The starting design is an antibody Fv that sits on a helical surface of a tetratricopeptide repeat-containing protein from Cytophagales, touching it with both heavy and light chains. All structures and outcomes here are a model's predictions, and none has been checked by experiment.

Target sequence: MKNSLLENLIAFYEEDPDDPFNIYALALEYQKSDLGKAEVYFDTLLERHPDYLATYYNAGAFFAGLEKNEKAEIIYQKGIDLALNMKNTKTHQELLRAYRFFLDELED

Starting design: VH: EVTLKESGPALVKPTQTLTLTCTFSGFSSSFRASSVGWIRQPPGKALEWLANIKYDGSKYYNPSLKNRLTISKDTSKNQVVLTMTNMDPVDTATYYCARIYIGAFDVWGQGTMVTVSS VL: DIQMTQSPSSLSASVGDRVTITCLASEDIVNYLAWYQQKPGKAPKLLIYAGAQLKSGVPSRFSGSGSGTDYTLTISSLQPEDFATYYCQQGFGGTATFGGGTKVEIK

Numbering runs sequentially along each chain. Heavy Arg32 and Ala33 in CDR-H1 cover target Glu70, Glu73, Ile74 and Gln77, while heavy Lys54 and Tyr55 in CDR-H2 meet the surface around target Asp81. In CDR-H3, heavy Tyr101 and Ile102 lie against target Leu96, Tyr99, Arg100 and Leu103. Light Tyr32 and Phe92 reach the patch formed by target Leu84 and His92, and light Tyr49 rests on target Arg100. Each trial is compared with the parent sequence, meaning the best design up to that point.

Trial 1 puts alanine in place of heavy Tyr55, and predicted binding is greatly reduced. The tyrosine lies across target Ile74, Gln77, Lys78 and Asp81, hydrogen bonding to Asp81 and to the backbone of Gln77 and Lys78. With alanine, the model cannot place the antibody reliably, probably because a methyl group replaces neither the ring's surface nor its hydroxyl.

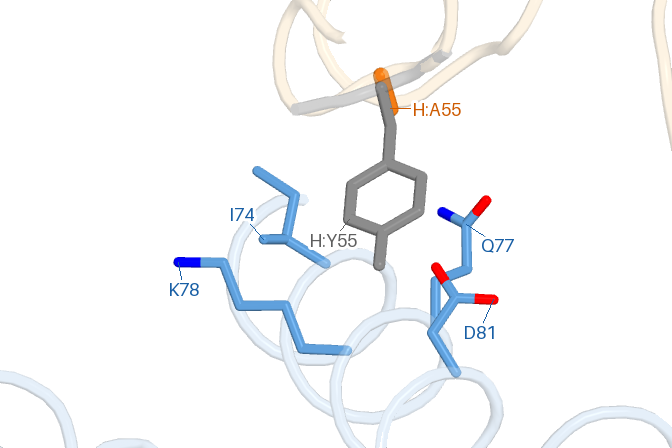
Alanine in place of heavy Tyr55, overlaid on the parent pose, with the old side chain gray, the new one orange, and target Ile74, Gln77, Lys78 and Asp81 blue. Each close-up shows one of several predicted models, with close polar atoms joined by dashes; only those that persist from model to model count as bonds in the text.

Trial 2, asparagine in place of heavy Ser35 in CDR-H1, is superior by the score. Serine only grazes target Gln77, whereas asparagine hydrogen bonds to it. The longer side chain seems to close the gap, and two amides make natural partners because each can donate and accept. This variant becomes the parent sequence.

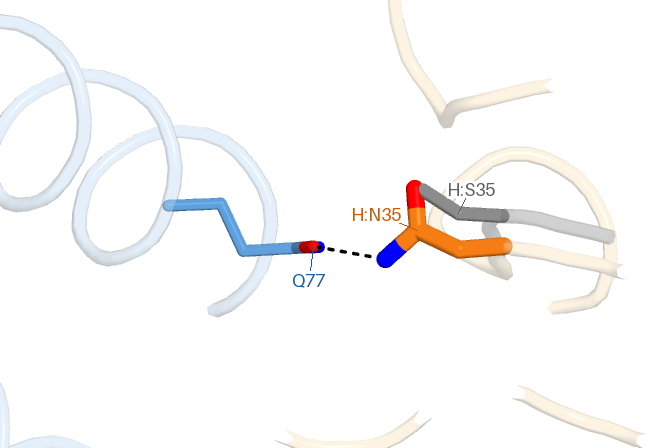
Asparagine in place of heavy Ser35, beside target Gln77.

Trial 3 combines leucine in place of heavy Gly57 (CDR-H2) with leucine in place of light Phe92 (CDR-L3). Predicted binding is improved, and both substitutions are carried forward. Heavy position 57 has no consistent target contact before or after, and light position 92 stays against target Leu84. The contacts do not explain the gain, and neither substitution can be credited alone.

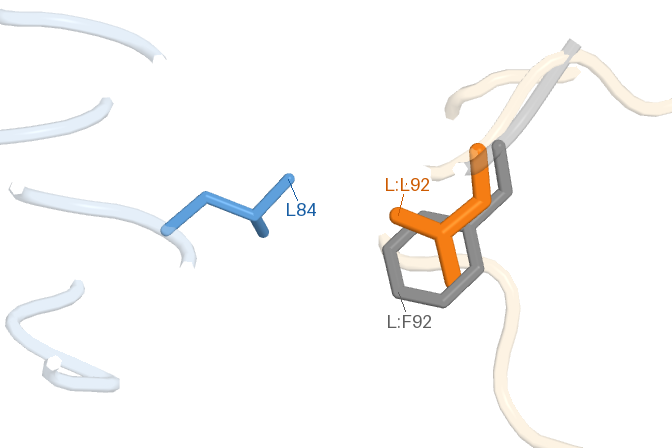
Leucine in place of light Phe92, beside target Leu84.

Trial 4 has methionine in place of heavy Ala33 and phenylalanine in place of heavy Tyr55. By the model, this design is far less likely to bind. Methionine keeps alanine's contacts, but phenylalanine loses the tyrosine's hydrogen bonds and its contact with target Ile74. Heavy Ile102 also comes away from target Tyr99. The missing hydroxyl is a plausible cause, though the bulkier methionine may contribute.

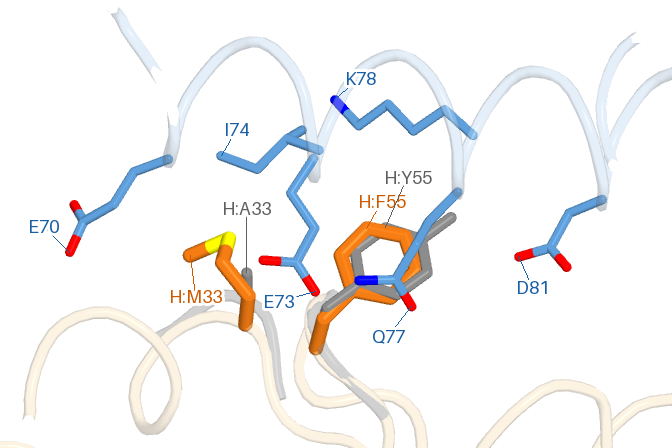
Methionine in place of heavy Ala33 and phenylalanine in place of heavy Tyr55, with target residues including Ile74, Gln77 and Asp81.

In trial 5, histidine in place of heavy Arg32 leaves predicted binding essentially unchanged. The salt bridge to target Glu70 gives way to a hydrogen bond, and the ring touches target Ile74 as well as Glu70. This looks like an even trade, and the parent sequence keeps arginine.

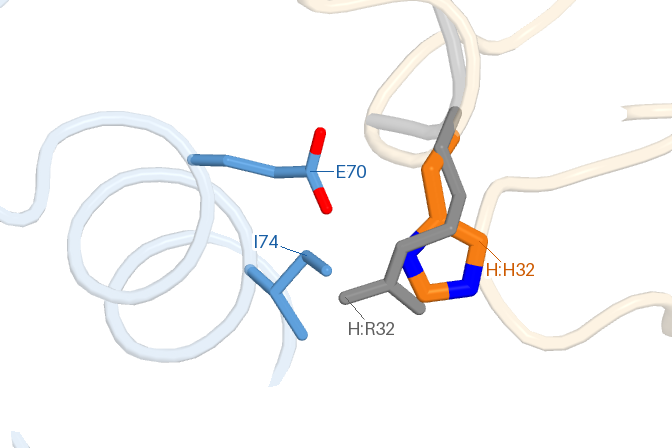
Histidine in place of heavy Arg32, with target Glu70 and Ile74.

Trial 6 puts aspartate in place of heavy Ala33 and is far inferior by the score. Alanine nestles against target Glu73 and Ile74 while its backbone hydrogen bonds to Gln77. Aspartate holds none of these contacts, and packing is also lost between heavy Arg32 and target Glu70, and between heavy Ile102 and target Tyr99. A carboxylate is probably repelled by the nearby target glutamates.

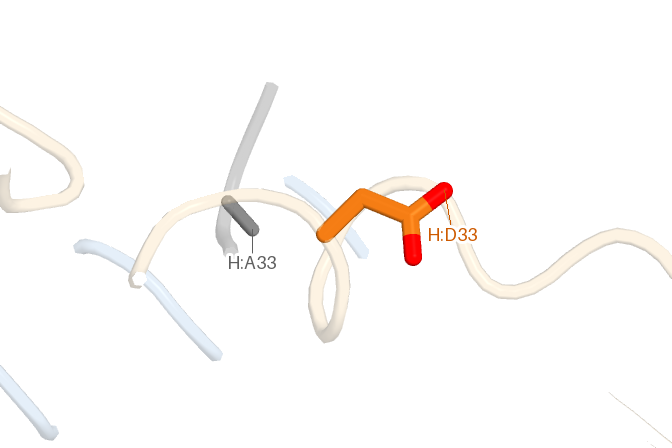
Aspartate in place of heavy Ala33, with the parent overlaid on the new pose and no target residue near enough to draw.

Trial 7 pairs tyrosine in place of heavy Arg32 with glutamate in place of heavy Tyr55. Predicted binding is sharply reduced, and there is no dependable pose from which to read new contacts. The pair removes a salt bridge partner for target Glu70 and swaps a well-packed ring for an acid near target Asp81. Either change could hurt.

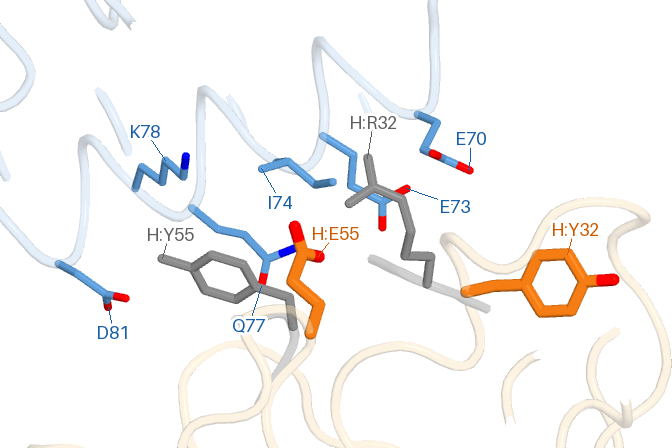
Tyrosine in place of heavy Arg32 and glutamate in place of heavy Tyr55, overlaid on the parent pose near target Glu70, Lys78 and Asp81.

Trial 8, asparagine in place of heavy Ser30 in CDR-H1, comes out about level by the score. Serine hydrogen bonds to target Glu70, while asparagine bonds to that residue's backbone and to target Glu73. Reaching another polar partner need not help, perhaps because those groups must give up water to pair. Serine stays.

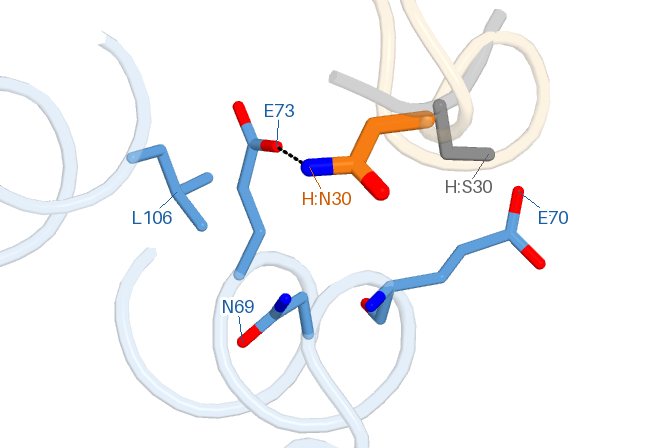
Asparagine in place of heavy Ser30, with target Asn69, Glu70, Glu73 and Leu106.

With leucine in place of heavy Ser30 and asparagine in place of heavy Ala33, the trial 9 design is much less likely to bind, by the model. Leucine spreads over target Asn69, Glu70, Glu73 and Leu106 but gives up serine's hydrogen bond. Asparagine bonds to the backbone of target Glu70 and leaves Glu73, while heavy Tyr55 slips off target Ile74. Crowding at heavy position 33 would fit the methionine and aspartate results too, but the leucine cannot be ruled out.

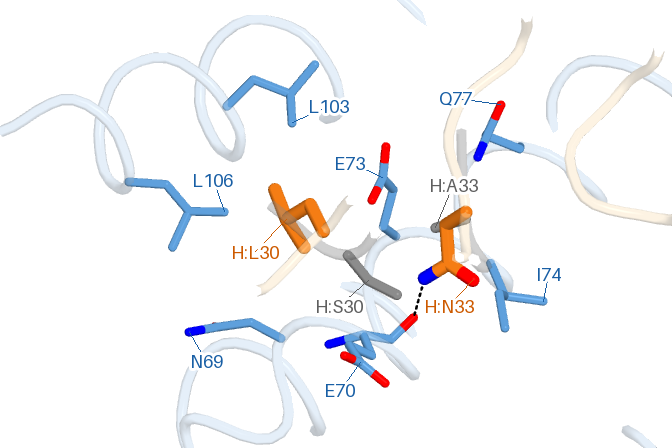
Leucine in place of heavy Ser30 and asparagine in place of heavy Ala33, with target residues including Glu70, Glu73 and Ile74.

Trial 10 uses lysine in place of heavy Asn35 and histidine in place of heavy Tyr55, and is far inferior by the score. Both original residues hydrogen bond to target Gln77, and without them the model settles on no trustworthy arrangement. Lysine may be too long and histidine too short to preserve those bonds, although their effects cannot be separated.

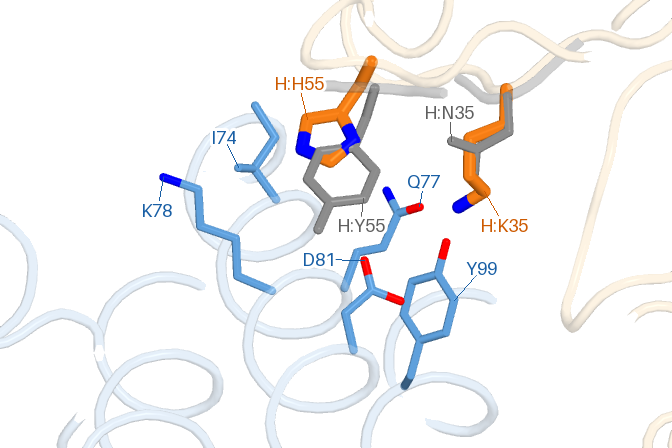
Lysine in place of heavy Asn35 and histidine in place of heavy Tyr55, overlaid on the parent pose near target Gln77, Asp81 and Tyr99.

Trial 11 brings histidine in place of heavy Ser30 and serine in place of light Tyr32 (CDR-L1). Predicted binding is much reduced. Histidine trades target Glu70 for Asn69 and Glu73, while serine loses the tyrosine's packing and hydrogen bond with target His92. Heavy Tyr101 and Ile102 also lose target Tyr99 and Leu96, respectively. The light-chain ring may help steady this side of the interface, but its removal is not tested alone.

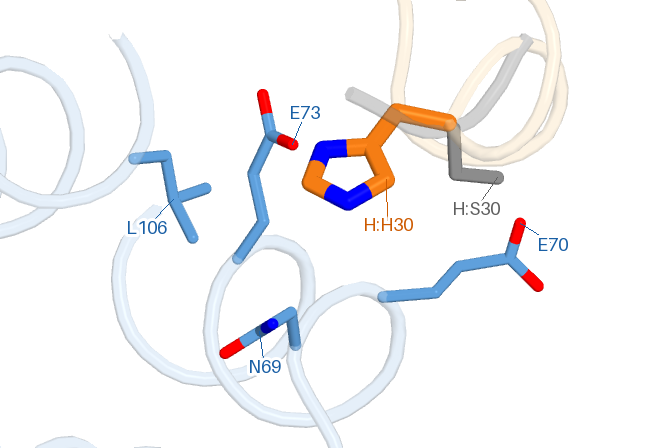
Histidine in place of heavy Ser30, with target Asn69, Glu70, Glu73 and Leu106.

In trial 12, isoleucine in place of heavy Asn35 and tryptophan in place of light Tyr32 make binding far less likely, by the model. Isoleucine has no polar side-chain group and merely brushes target Gln77. Tryptophan lies against target Ile80 and His92 without the tyrosine's hydrogen bond. Each site thus loses a polar interaction, and this trial alone cannot say which matters.

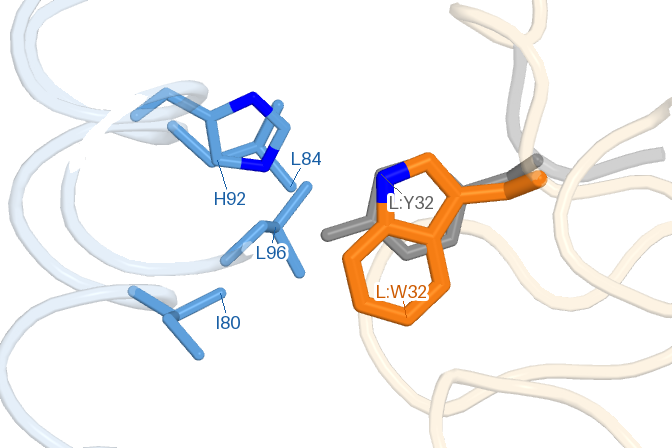
Tryptophan in place of light Tyr32, with target Ile80, Leu84, His92 and Leu96.

Trial 13 puts arginine in place of heavy Tyr101, and predicted binding is improved. Tyrosine rests on target Tyr99 and Leu103. Arginine gives up Tyr99 but keeps Leu103 and forms salt bridges with target Glu73 and Glu107. It probably suits this spot because its hydrocarbon stem can cover the leucine while its charged tip reaches the acids. The substitution joins the parent sequence.

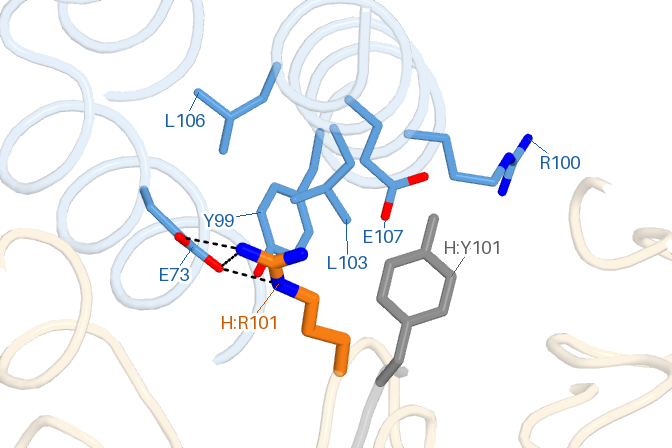
Arginine in place of heavy Tyr101, with target residues including Glu73, Tyr99, Leu103 and Glu107.

Trial 14, arginine in place of light Lys55 in CDR-L2, makes no real difference to predicted binding. The charge is conserved and neither residue keeps a contact with the target, so there is presumably little to gain or lose. Lysine is retained.

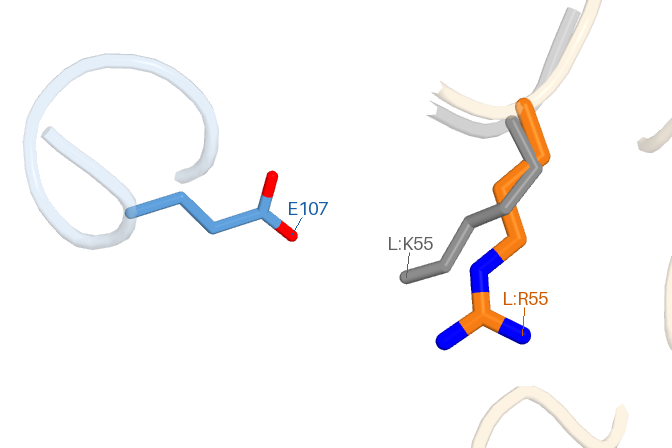
Arginine in place of light Lys55, with target Glu107.

Trial 15 combines isoleucine in place of light Val30 with tryptophan in place of light Tyr32, both in CDR-L1. The result is on a par with the parent sequence by the score and is not kept. Isoleucine only skims target Leu84 and His92. Tryptophan contacts target Ile80, His92 and Leu96, this time hydrogen bonding to His92. That points toward the loss of heavy Asn35 as the problem in trial 12, although the two backgrounds differ.

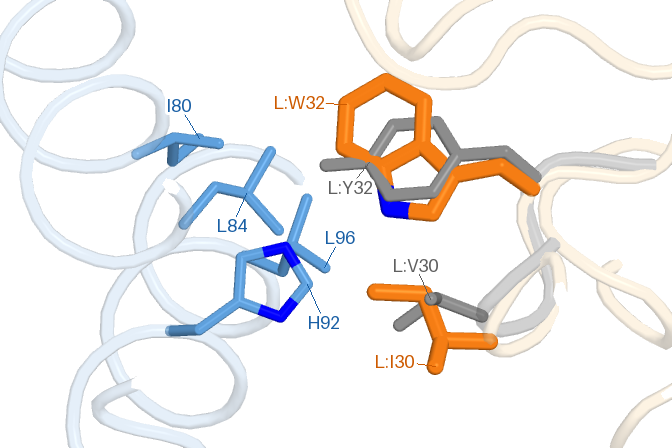
Isoleucine in place of light Val30 and tryptophan in place of light Tyr32, with target Ile80, Leu84, His92 and Leu96.

Trial 16 has asparagine in place of heavy Asp106 in CDR-H3, and predicted binding is about the same. The substitution removes a negative charge near target Glu107 and makes no lasting contact of its own. The repulsion apparently costs little, and aspartate remains.

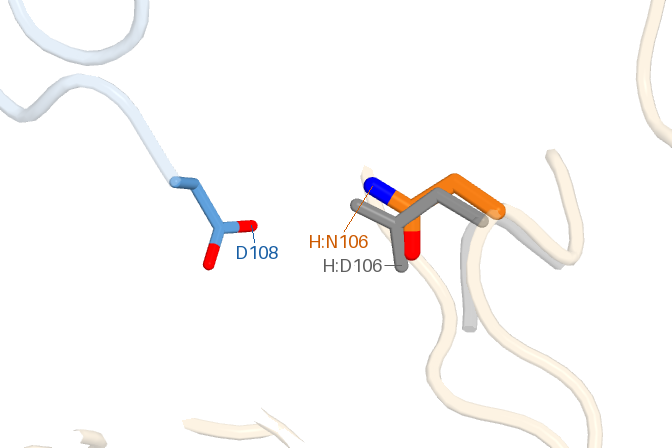
Asparagine in place of heavy Asp106, with target Asp108.

The best design overall comes from trial 13. It carries asparagine in place of heavy Ser35, leucine in place of heavy Gly57, arginine in place of heavy Tyr101 and leucine in place of light Phe92. By the model, it is far more likely to bind than the starting design, and its interface is predicted with confidence.

Final design: VH: EVTLKESGPALVKPTQTLTLTCTFSGFSSSFRASNVGWIRQPPGKALEWLANIKYDLSKYYNPSLKNRLTISKDTSKNQVVLTMTNMDPVDTATYYCARIRIGAFDVWGQGTMVTVSS VL: DIQMTQSPSSLSASVGDRVTITCLASEDIVNYLAWYQQKPGKAPKLLIYAGAQLKSGVPSRFSGSGSGTDYTLTISSLQPEDFATYYCQQGLGGTATFGGGTKVEIK

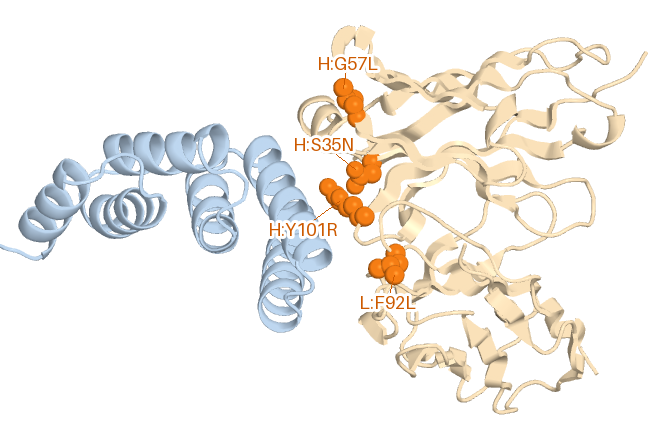
The final complex, with the target pale blue, the antibody pale orange and the side chains that differ from the start as orange spheres.

Against this target, the predictions favor a binder that hydrogen bonds closely around target Gln77. That means tyrosine at heavy 55, asparagine at heavy 35, and a small residue, here alanine, at heavy 33. They also favor positive charge where it can reach the target's acids, most clearly arginine at heavy 101 between Glu73 and Glu107. Heavy Lys54 pairs with target Asp81 and heavy Ile102 covers target Leu96, Tyr99 and Arg100, though neither is varied. On the light chain, an aromatic residue at 32 that can hydrogen bond to target His92 appears preferred. The leucines at light 92 and heavy 57 are supported only as a pair.

There is some latitude near target Glu70, where asparagine at heavy 30 or histidine at heavy 32 changes little. The predictions argue most directly against cutting back heavy Tyr55 or placing an acid at heavy 33. Paired substitutions also suggest avoiding bulk at heavy 33, loss of the hydroxyl at heavy 55, loss of the amide at heavy 35, and a small side chain at light 32.